# Fitting a nanobody to a MerR-type domain

How does a binder cover a patch of leucine and isoleucine that is ringed by charged side chains? Burying the oily centre is favorable, but any charge that loses its water in the process needs a new partner. A nanobody (VHH) faces this problem on an HTH MerR-type domain-containing protein from Lewinellaceae. All structures and outcomes here are computed rather than measured.

Target: MAKELTKDDLKLYYSIGEVSELLGINATKIRYWDKEFTHLKPNKNSRGDRRFTKENIKQLRQIDNLLNHRKFTIEGARQEIAAQKKGGSEDKDAVVSRLLRVRRRLEGML

Starting nanobody: QVQLVESGGGLVQAEGSLRLSCLVSGDVDIIVTMGWYRQAPGKQREFVARIFYNGITNYADSVRGRFTISKDNSKKTLYLQMGSLQPEDTAVYYCRLLSFSDYWGQGTQVTVSS

Modelled complex:
Amino acid sequence: MAKELTKDDLKLYYSIGEVSELLGINATKIRYWDKEFTHLKPNKNSRGDRRFTKENIKQLRQIDNLLNHRKFTIEGARQEIAAQKKGGSEDKDAVVSRLLRVRRRLEGML
Amino acid sequence: QVQLVESGGGLVQAEGSLRLSCLVSGDVDIIVTMGWYRQAPGKQREFVARIFYNGITNYADSVRGRFTISKDNSKKTLYLQMGSLQPEDTAVYYCRLLSFSDYWGQGTQVTVSS
């Protein structure tokens, strides 16, 4: 009982143009973030063109949220991403995350 | 398996207004950009307006200032408010949802009479 796969089900890589269209982030900013956030590490084809996975696209969305929605500096965003990657919900980190969520809820109400 | 159903098209006189709706059904990824495209008879399909997942909008120059794209996440509906309509706006209007997959609706006809 093999599931019939569409072309989009088999798509592993997205070009920088496709990522830009999906996220509304211009290619220059995507390249800049690739340099500033070393965890992205998009693959490159033999011609040097960046190829982005779905995970890379989710990572770019996270960066956009931290920088543009939550107003982190570049360095602050790096630190936040590093803390999340360690799976590191120490009690302190969980409390801080909860407080940030509460603050955003209150801002939405006020 | 995502489906898009457009509605709100019809016949309207020049300088009139219409609001198109696009109802989204099915499970979609959290990264979703939506838009409207149109195709007049004998012409290629052209971009009209788009709203990115983060709320930023783009408009084709031909509609800027006359059309407004918006969405209502609670109703899973995309809108296109069209004002100051002209006969040149006559076309089939298509809703597009771009996530990791690319989805299109069947279209709704808009006809603007002089």

Numbering is sequential along each chain and follows no antibody scheme. Every replacement is in the binder, and each variant is made from and compared with the incumbent, the best design so far.

## V32N

Q: V32, in CDR1, has no steady contact with the target. How is predicted binding affected by V32N?

A: Positively, and this variant becomes the incumbent. N32 lies against target L22 and L23 and hydrogen-bonds to R61. The binder shifts, and its I31 trades packing against those three residues for a backbone hydrogen bond to target R61. Giving that arginine polar partners probably outweighs the lost packing.

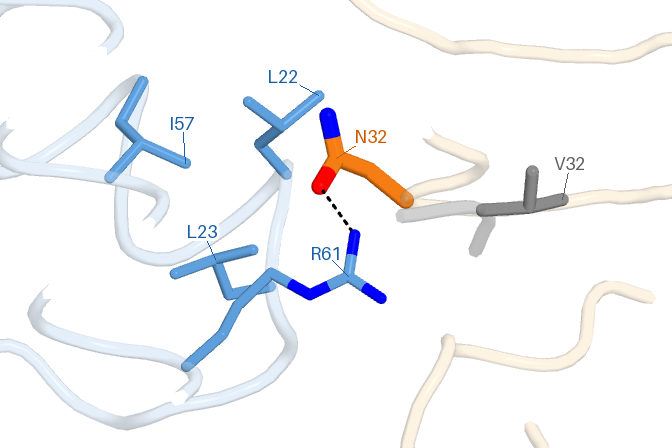
V32N near target L22, L23 and R61, with the old side chain gray, the new one orange and target residues blue. Only one of the repeated predictions is pictured each time, with dashes for its possible hydrogen bonds; the text counts only contacts that most of the models share.

## F52L and F100Q

Q: F52, in CDR2, covers target L22, L23 and G24, while F100, in CDR3, meets target K54, I57 and K58. What do F52L and F100Q together do to recognition?

A: Predicted recognition suffers badly, and the incumbent stays. No reliable bound arrangement emerges. Losing two aromatic rings plausibly removes too much packing, though their separate costs are unknown.

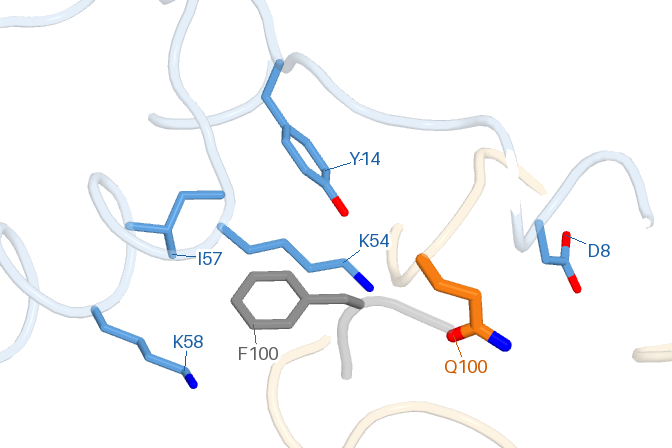
F100Q near target Y14, K54, I57 and K58.

## S101F

Q: S101, in CDR3, only grazes target D9. Does S101F leave the target bound more firmly?

A: No, less firmly by prediction, so it is dropped. F101 rests against target D8 and D9. Contact increases, but a nonpolar ring may shield these carboxylates from water without replacing their hydrogen bonds.

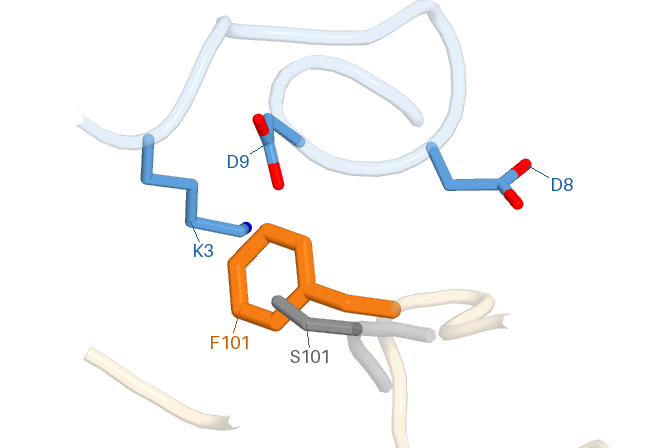
S101F near target K3, D8 and D9.

## D29E, F52Y and S101G

Q: D29, in CDR1, forms a salt bridge with target K58, F52 covers target L22, L23 and G24, and S101 brushes target D9. Suppose D29E, F52Y and S101G are introduced. What happens to binding?

A: It is predicted to improve, and all three carry forward. E29 keeps the salt bridge, Y52 covers target L23 and G24, and G101 makes no steady contact. These similar contacts do not explain the gain, and no single replacement can take credit.

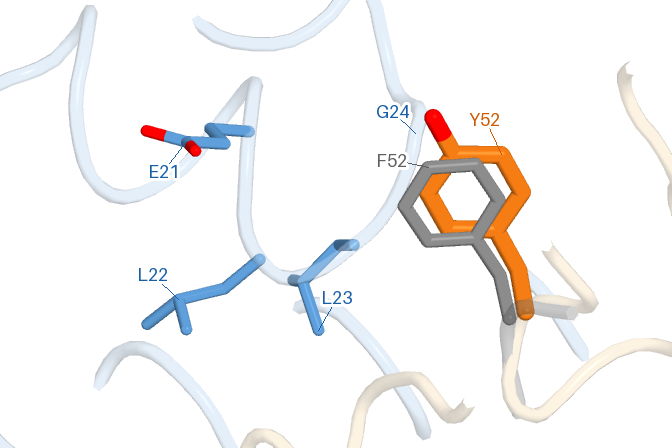
F52Y near target L22, L23 and G24.

## S99A

Q: S99, in CDR3, makes glancing contact with target L22. Does the S99A variant lose grip?

A: No, its modelled grip stays about the same, and the incumbent keeps serine. A99 touches target L22 just as lightly, suggesting that the hydroxyl contributes little.

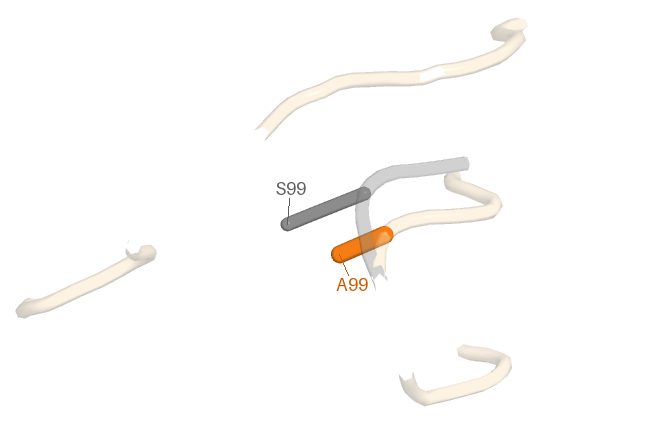
S99A, with no target residue close enough to draw.

## Y53D and F100K

Q: Y53, in CDR2, lies against target L23, R61 and D64, hydrogen-bonding to the last. Binder F100 contacts target Y14, K54, I57 and K58. What outcome do you anticipate from Y53D with F100K?

A: A steep predicted decline, so neither is kept. The model finds no convincing complex. Both rings are gone, and repulsion may add to the cost, since the old arrangement would put an acid near target D64 and a lysine near two target lysines.

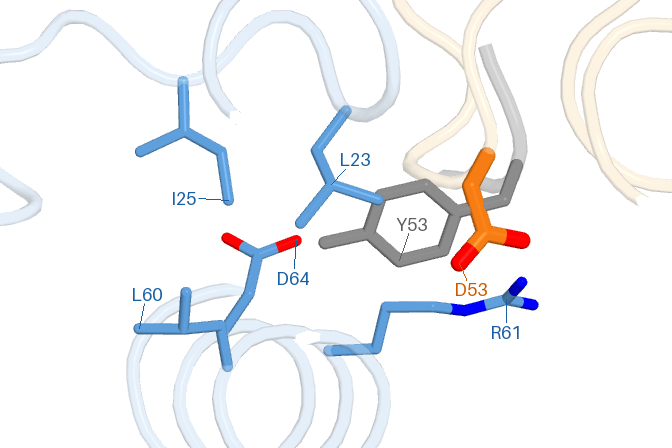
Y53D laid onto the earlier design's pose, near target L23, R61 and D64.

## Y53Q

Q: Y53 packs against target L23, R61 and D64 and hydrogen-bonds to that aspartate. How is predicted binding affected by Y53Q?

A: Very negatively, and the incumbent stands. Q53 touches target L23 and hydrogen-bonds to its backbone and to R61. The binder shifts, and although its I31 gains packing, three links disappear: the E29 salt bridge to target K58, and both the I30 packing and the I31 backbone hydrogen bond with target R61. Tyrosine may help hold the binder where CDR1 fits best.

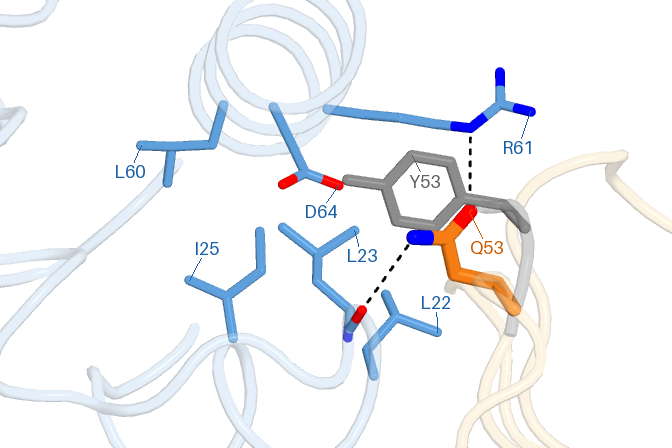
Y53Q near target L23, R61 and D64.

## Y52S and S99R

Q: Y52 sits over target L23 and G24, and S99 skims target L22. What is the effect of Y52S with S99R on recognition?

A: Computed recognition suffers greatly, and both are discarded. The binder cannot be placed with confidence. Lost ring packing, crowding by the arginine, or both could be responsible.

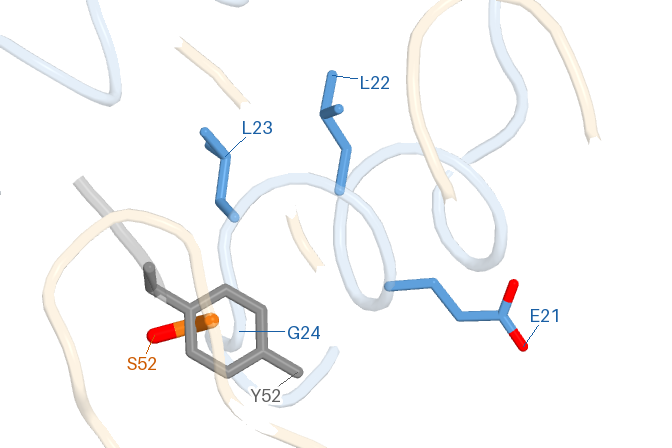
Y52S near target L22, L23 and G24.

## T33A

Q: T33, in CDR1, hydrogen-bonds to the backbone of target L22. Does the T33A variant hold the target more firmly than the incumbent does?

A: Yes, more firmly by prediction, and it takes over. A33 only brushes target L22, but binder Y52 now packs against that leucine. The smaller side chain may let the ring settle, repaying the lost hydrogen bond.

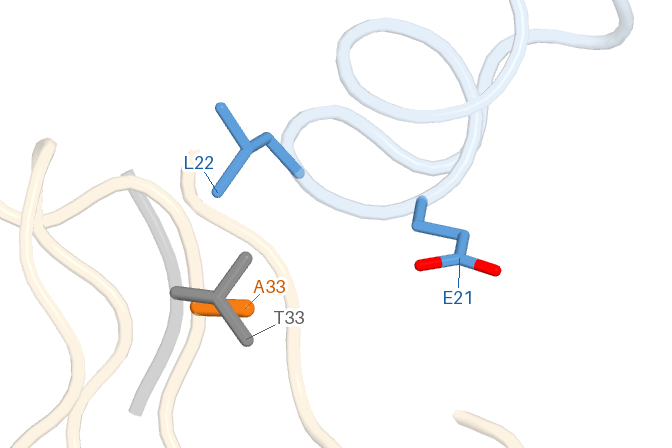
T33A near target E21 and L22.

## F100V

Q: F100 nestles among target Y14, K54, I57 and K58. Suppose F100V is introduced. What happens to binding?

A: It is expected to weaken sharply, so phenylalanine stays. No dependable complex is found. Hydrophobicity alone seems insufficient, as valine is probably too short to span the tyrosine, the isoleucine and the lysines' carbon chains.

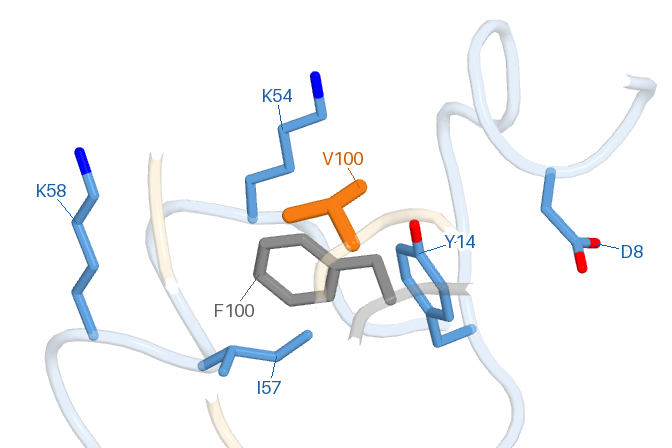
F100V near target Y14, K54, I57 and K58.

## Y53Q with A33 in place

Q: Y53 now rests on target L23 and R61 and still hydrogen-bonds to D64. If Y53Q is made in this incumbent, does it lose grip?

A: Yes, its predicted grip loosens severely, and tyrosine is retained. This time no credible binding mode appears. Glutamine's hydrogen bonding apparently cannot substitute for the ring and hydroxyl in either background.

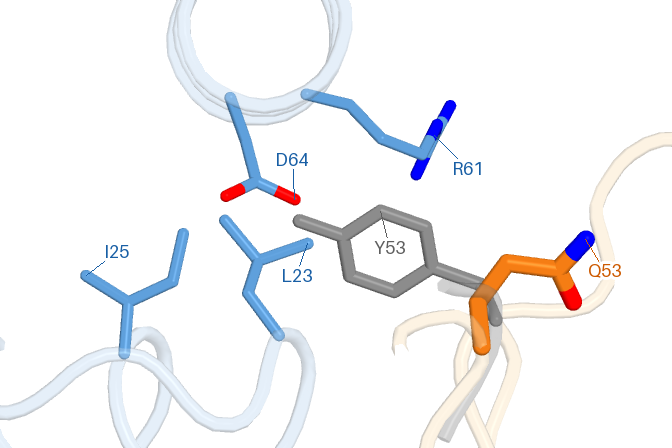
Y53Q near target L23, I25, R61 and D64.

## Y52M

Q: Y52 spans target L22, L23 and G24. What would you anticipate for binding from Y52M?

A: A large computed decline, leaving the incumbent in place. M52 reaches only target L23, and binder N32 loses its packing against target L22. A flexible chain seems to cover this stretch less well than a flat ring.

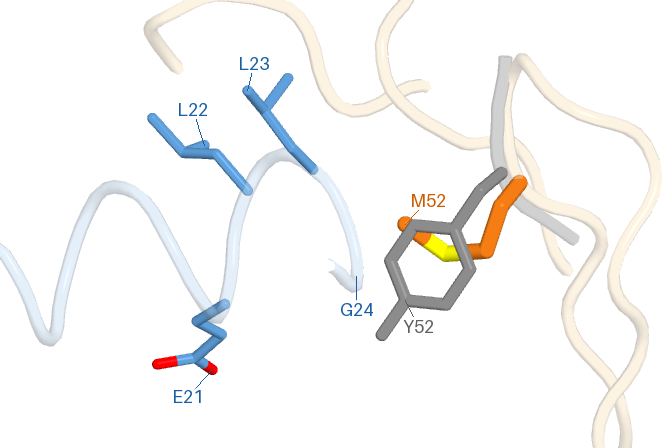
Y52M near target L22, L23 and G24.

## Y52K

Q: Starting again from Y52 over target L22, L23 and G24, how is predicted binding affected by Y52K?

A: Very negatively, so lysine is rejected. There is no trustworthy arrangement to inspect, but the ring's loss is again a likely cause, perhaps compounded by a charge beside the leucines.

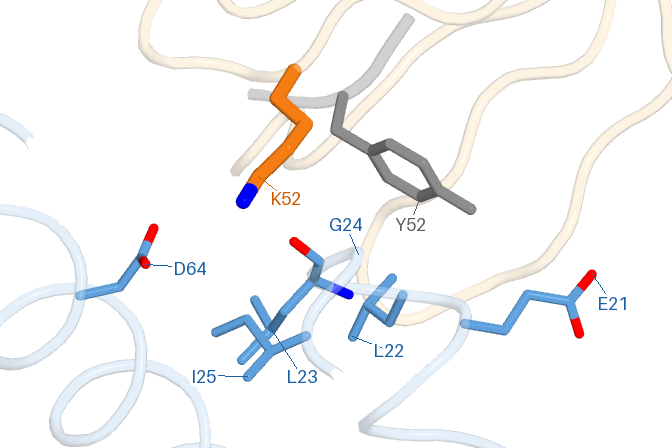
Y52K near target E21, L22, L23 and G24.

## I30E and Y52V

Q: I30, in CDR1, leans on target K58 and R61, and Y52 covers target L22, L23 and G24. How does recognition respond to I30E with Y52V?

A: Modelled recognition suffers heavily, and neither carries forward. No well-defined complex results. Any attraction between glutamate and the basic residues fails to rescue a variant lacking the ring, though the effect of I30E alone is unknown.

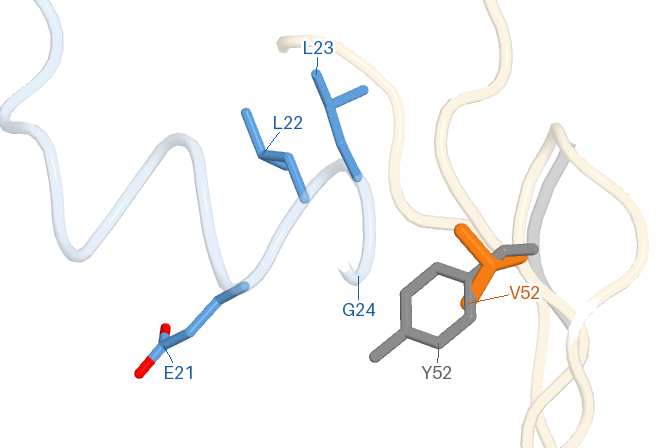
Y52V laid onto the earlier design's pose, near target L22, L23 and G24.

## N54E and S99L

Q: N54, in CDR2, hydrogen-bonds to target D64, and S99 lightly touches target L22. Do N54E and S99L leave the target bound more firmly?

A: No, far less firmly by prediction, and the incumbent remains. The binder's placement becomes uncertain. Glutamate could repel target D64 where asparagine offers a hydrogen bond, but leucine's bulk may also contribute.

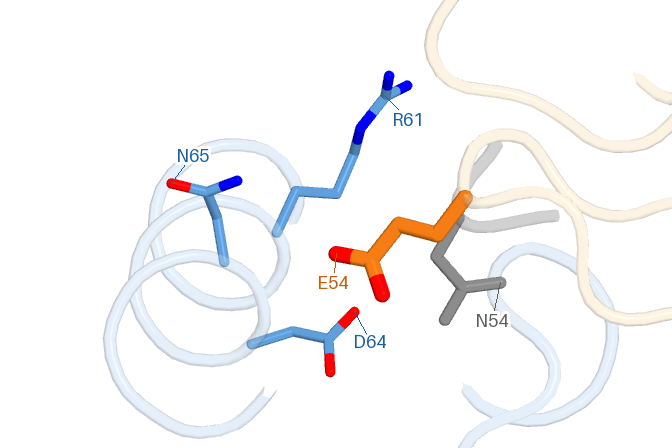
N54E laid onto the earlier design's pose, near target R61, D64 and N65.

## I30L, Y52T and L98F

Q: I30 contacts target K58 and R61, Y52 covers target L22, L23 and G24, and L98, in CDR3, meets target L22. Suppose I30L, Y52T and L98F are introduced. What happens to binding?

A: It is predicted to weaken greatly, so none is kept. The binder shifts, with L30 touching only target R61, T52 only target L23, and F98 still target L22. Binder N54 trades its hydrogen bond to target D64 for one to the L23 backbone, and binder F100 loses target Y14. Reduced coverage at position 52 fits the earlier results but is not isolated here.

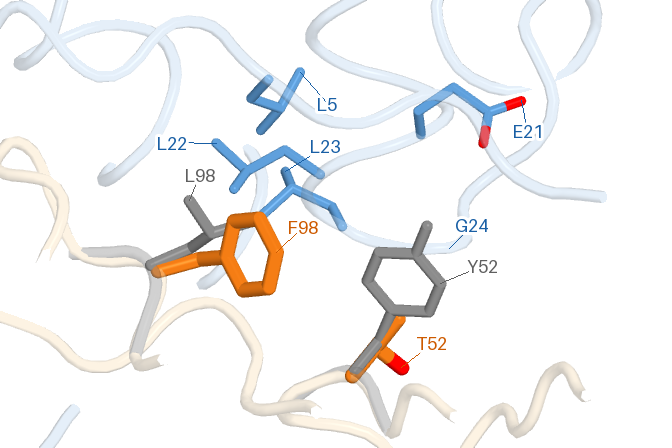
Y52T and L98F, with the old binder laid onto the new pose, near target E21, L22, L23 and G24.

## E29D, N32F and G101S

Q: E29 forms a salt bridge with target K58. Binder N32 touches target L22 and L23 and hydrogen-bonds to R61, while the binder's G101 backbone now hydrogen-bonds to target D8. Does a variant with E29D, N32F and G101S lose grip?

A: Yes, its computed grip loosens, and it is set aside. D29 scarcely reaches target K58, and F32 packs against target L22, L23 and I57 without bonding to R61. Binder S101 touches and hydrogen-bonds to target D8, and Y52 gains a hydrogen bond to the target's E21 backbone. The lost links to the two basic residues probably outweigh these gains.

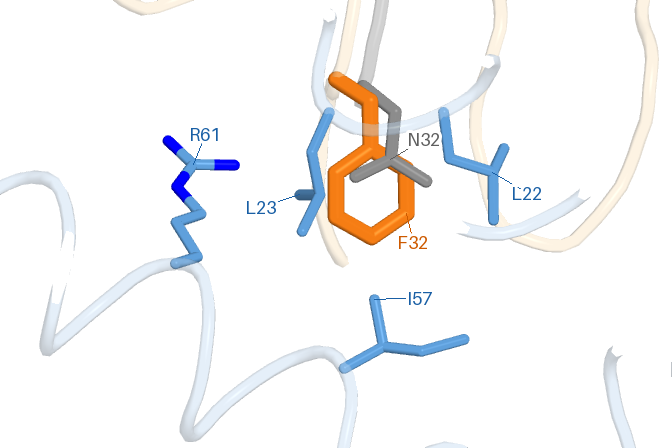
N32F near target L22, L23, I57 and R61.

## V28I and L98R

Q: V28, in CDR1, has no lasting target contact, and L98 rests on target L22. What do you anticipate from V28I with L98R?

A: A predicted improvement, and both are kept. The binder shifts, and R98 preserves contact with target L22 while forming a salt bridge with E21. Arginine plausibly suits this boundary, offering a carbon chain to the leucine and a charge to the glutamate. Binder I28 still makes no steady contact, but an indirect contribution cannot be excluded.

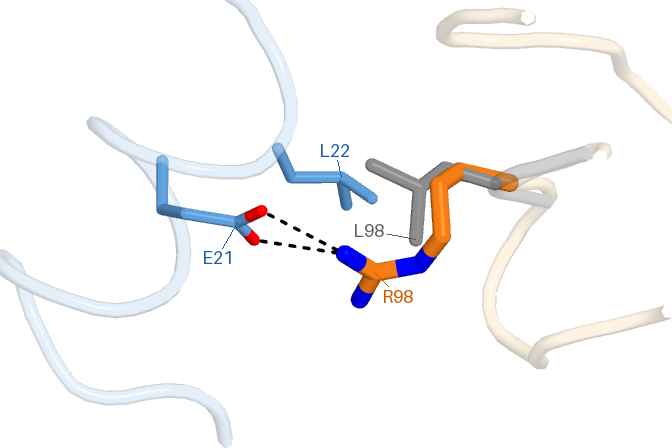
L98R near target E21 and L22.

## What this target wants from a binder

The best design carries V28I, D29E, V32N, T33A, F52Y, L98R and S101G. It is predicted to bind far better than the start, with a confidently modelled interface.

Final nanobody: QVQLVESGGGLVQAEGSLRLSCLVSGDIEIINAMGWYRQAPGKQREFVARIYYNGITNYADSVRGRFTISKDNSKKTLYLQMGSLQPEDTAVYYCRLRSFGDYWGQGTQVTVSS

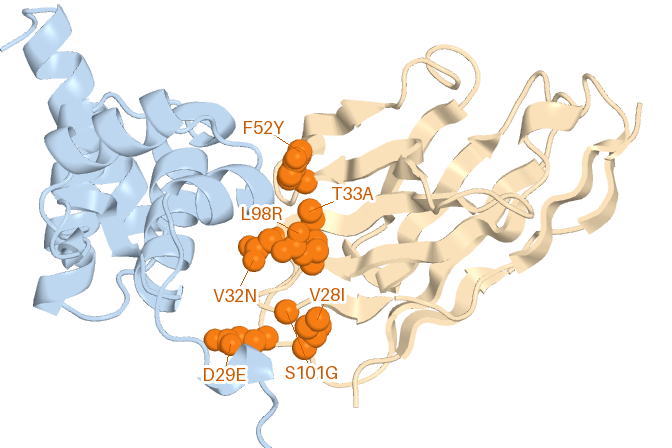
The final complex, with the target pale blue, the binder pale orange and side chains that differ from the start as orange spheres.

The predictions favor three aromatic anchors on the binder: tyrosine or phenylalanine at 52 over target L22, L23 and G24; tyrosine at 53 against target L23, R61 and D64; and phenylalanine at 100 among target Y14, K54, I57 and K58. Single replacements support the importance of each position.

Around them, the predictions favor asparagine at 32 to partner target R61, and a small alanine at 33. The best design also pairs E29 with target K58, N54 with target D64 and R98 with target E21, and lays I30 along target K58 and R61, although these four positions are tested only in combinations.

The predictions argue against non-aromatic replacements of the anchors, even hydrophobic ones, and against a nonpolar ring at 101 beside target D8 and D9. Less certainly, they disfavor acids facing target D64 and extra packing bought at the cost of polar links to target K58 and R61.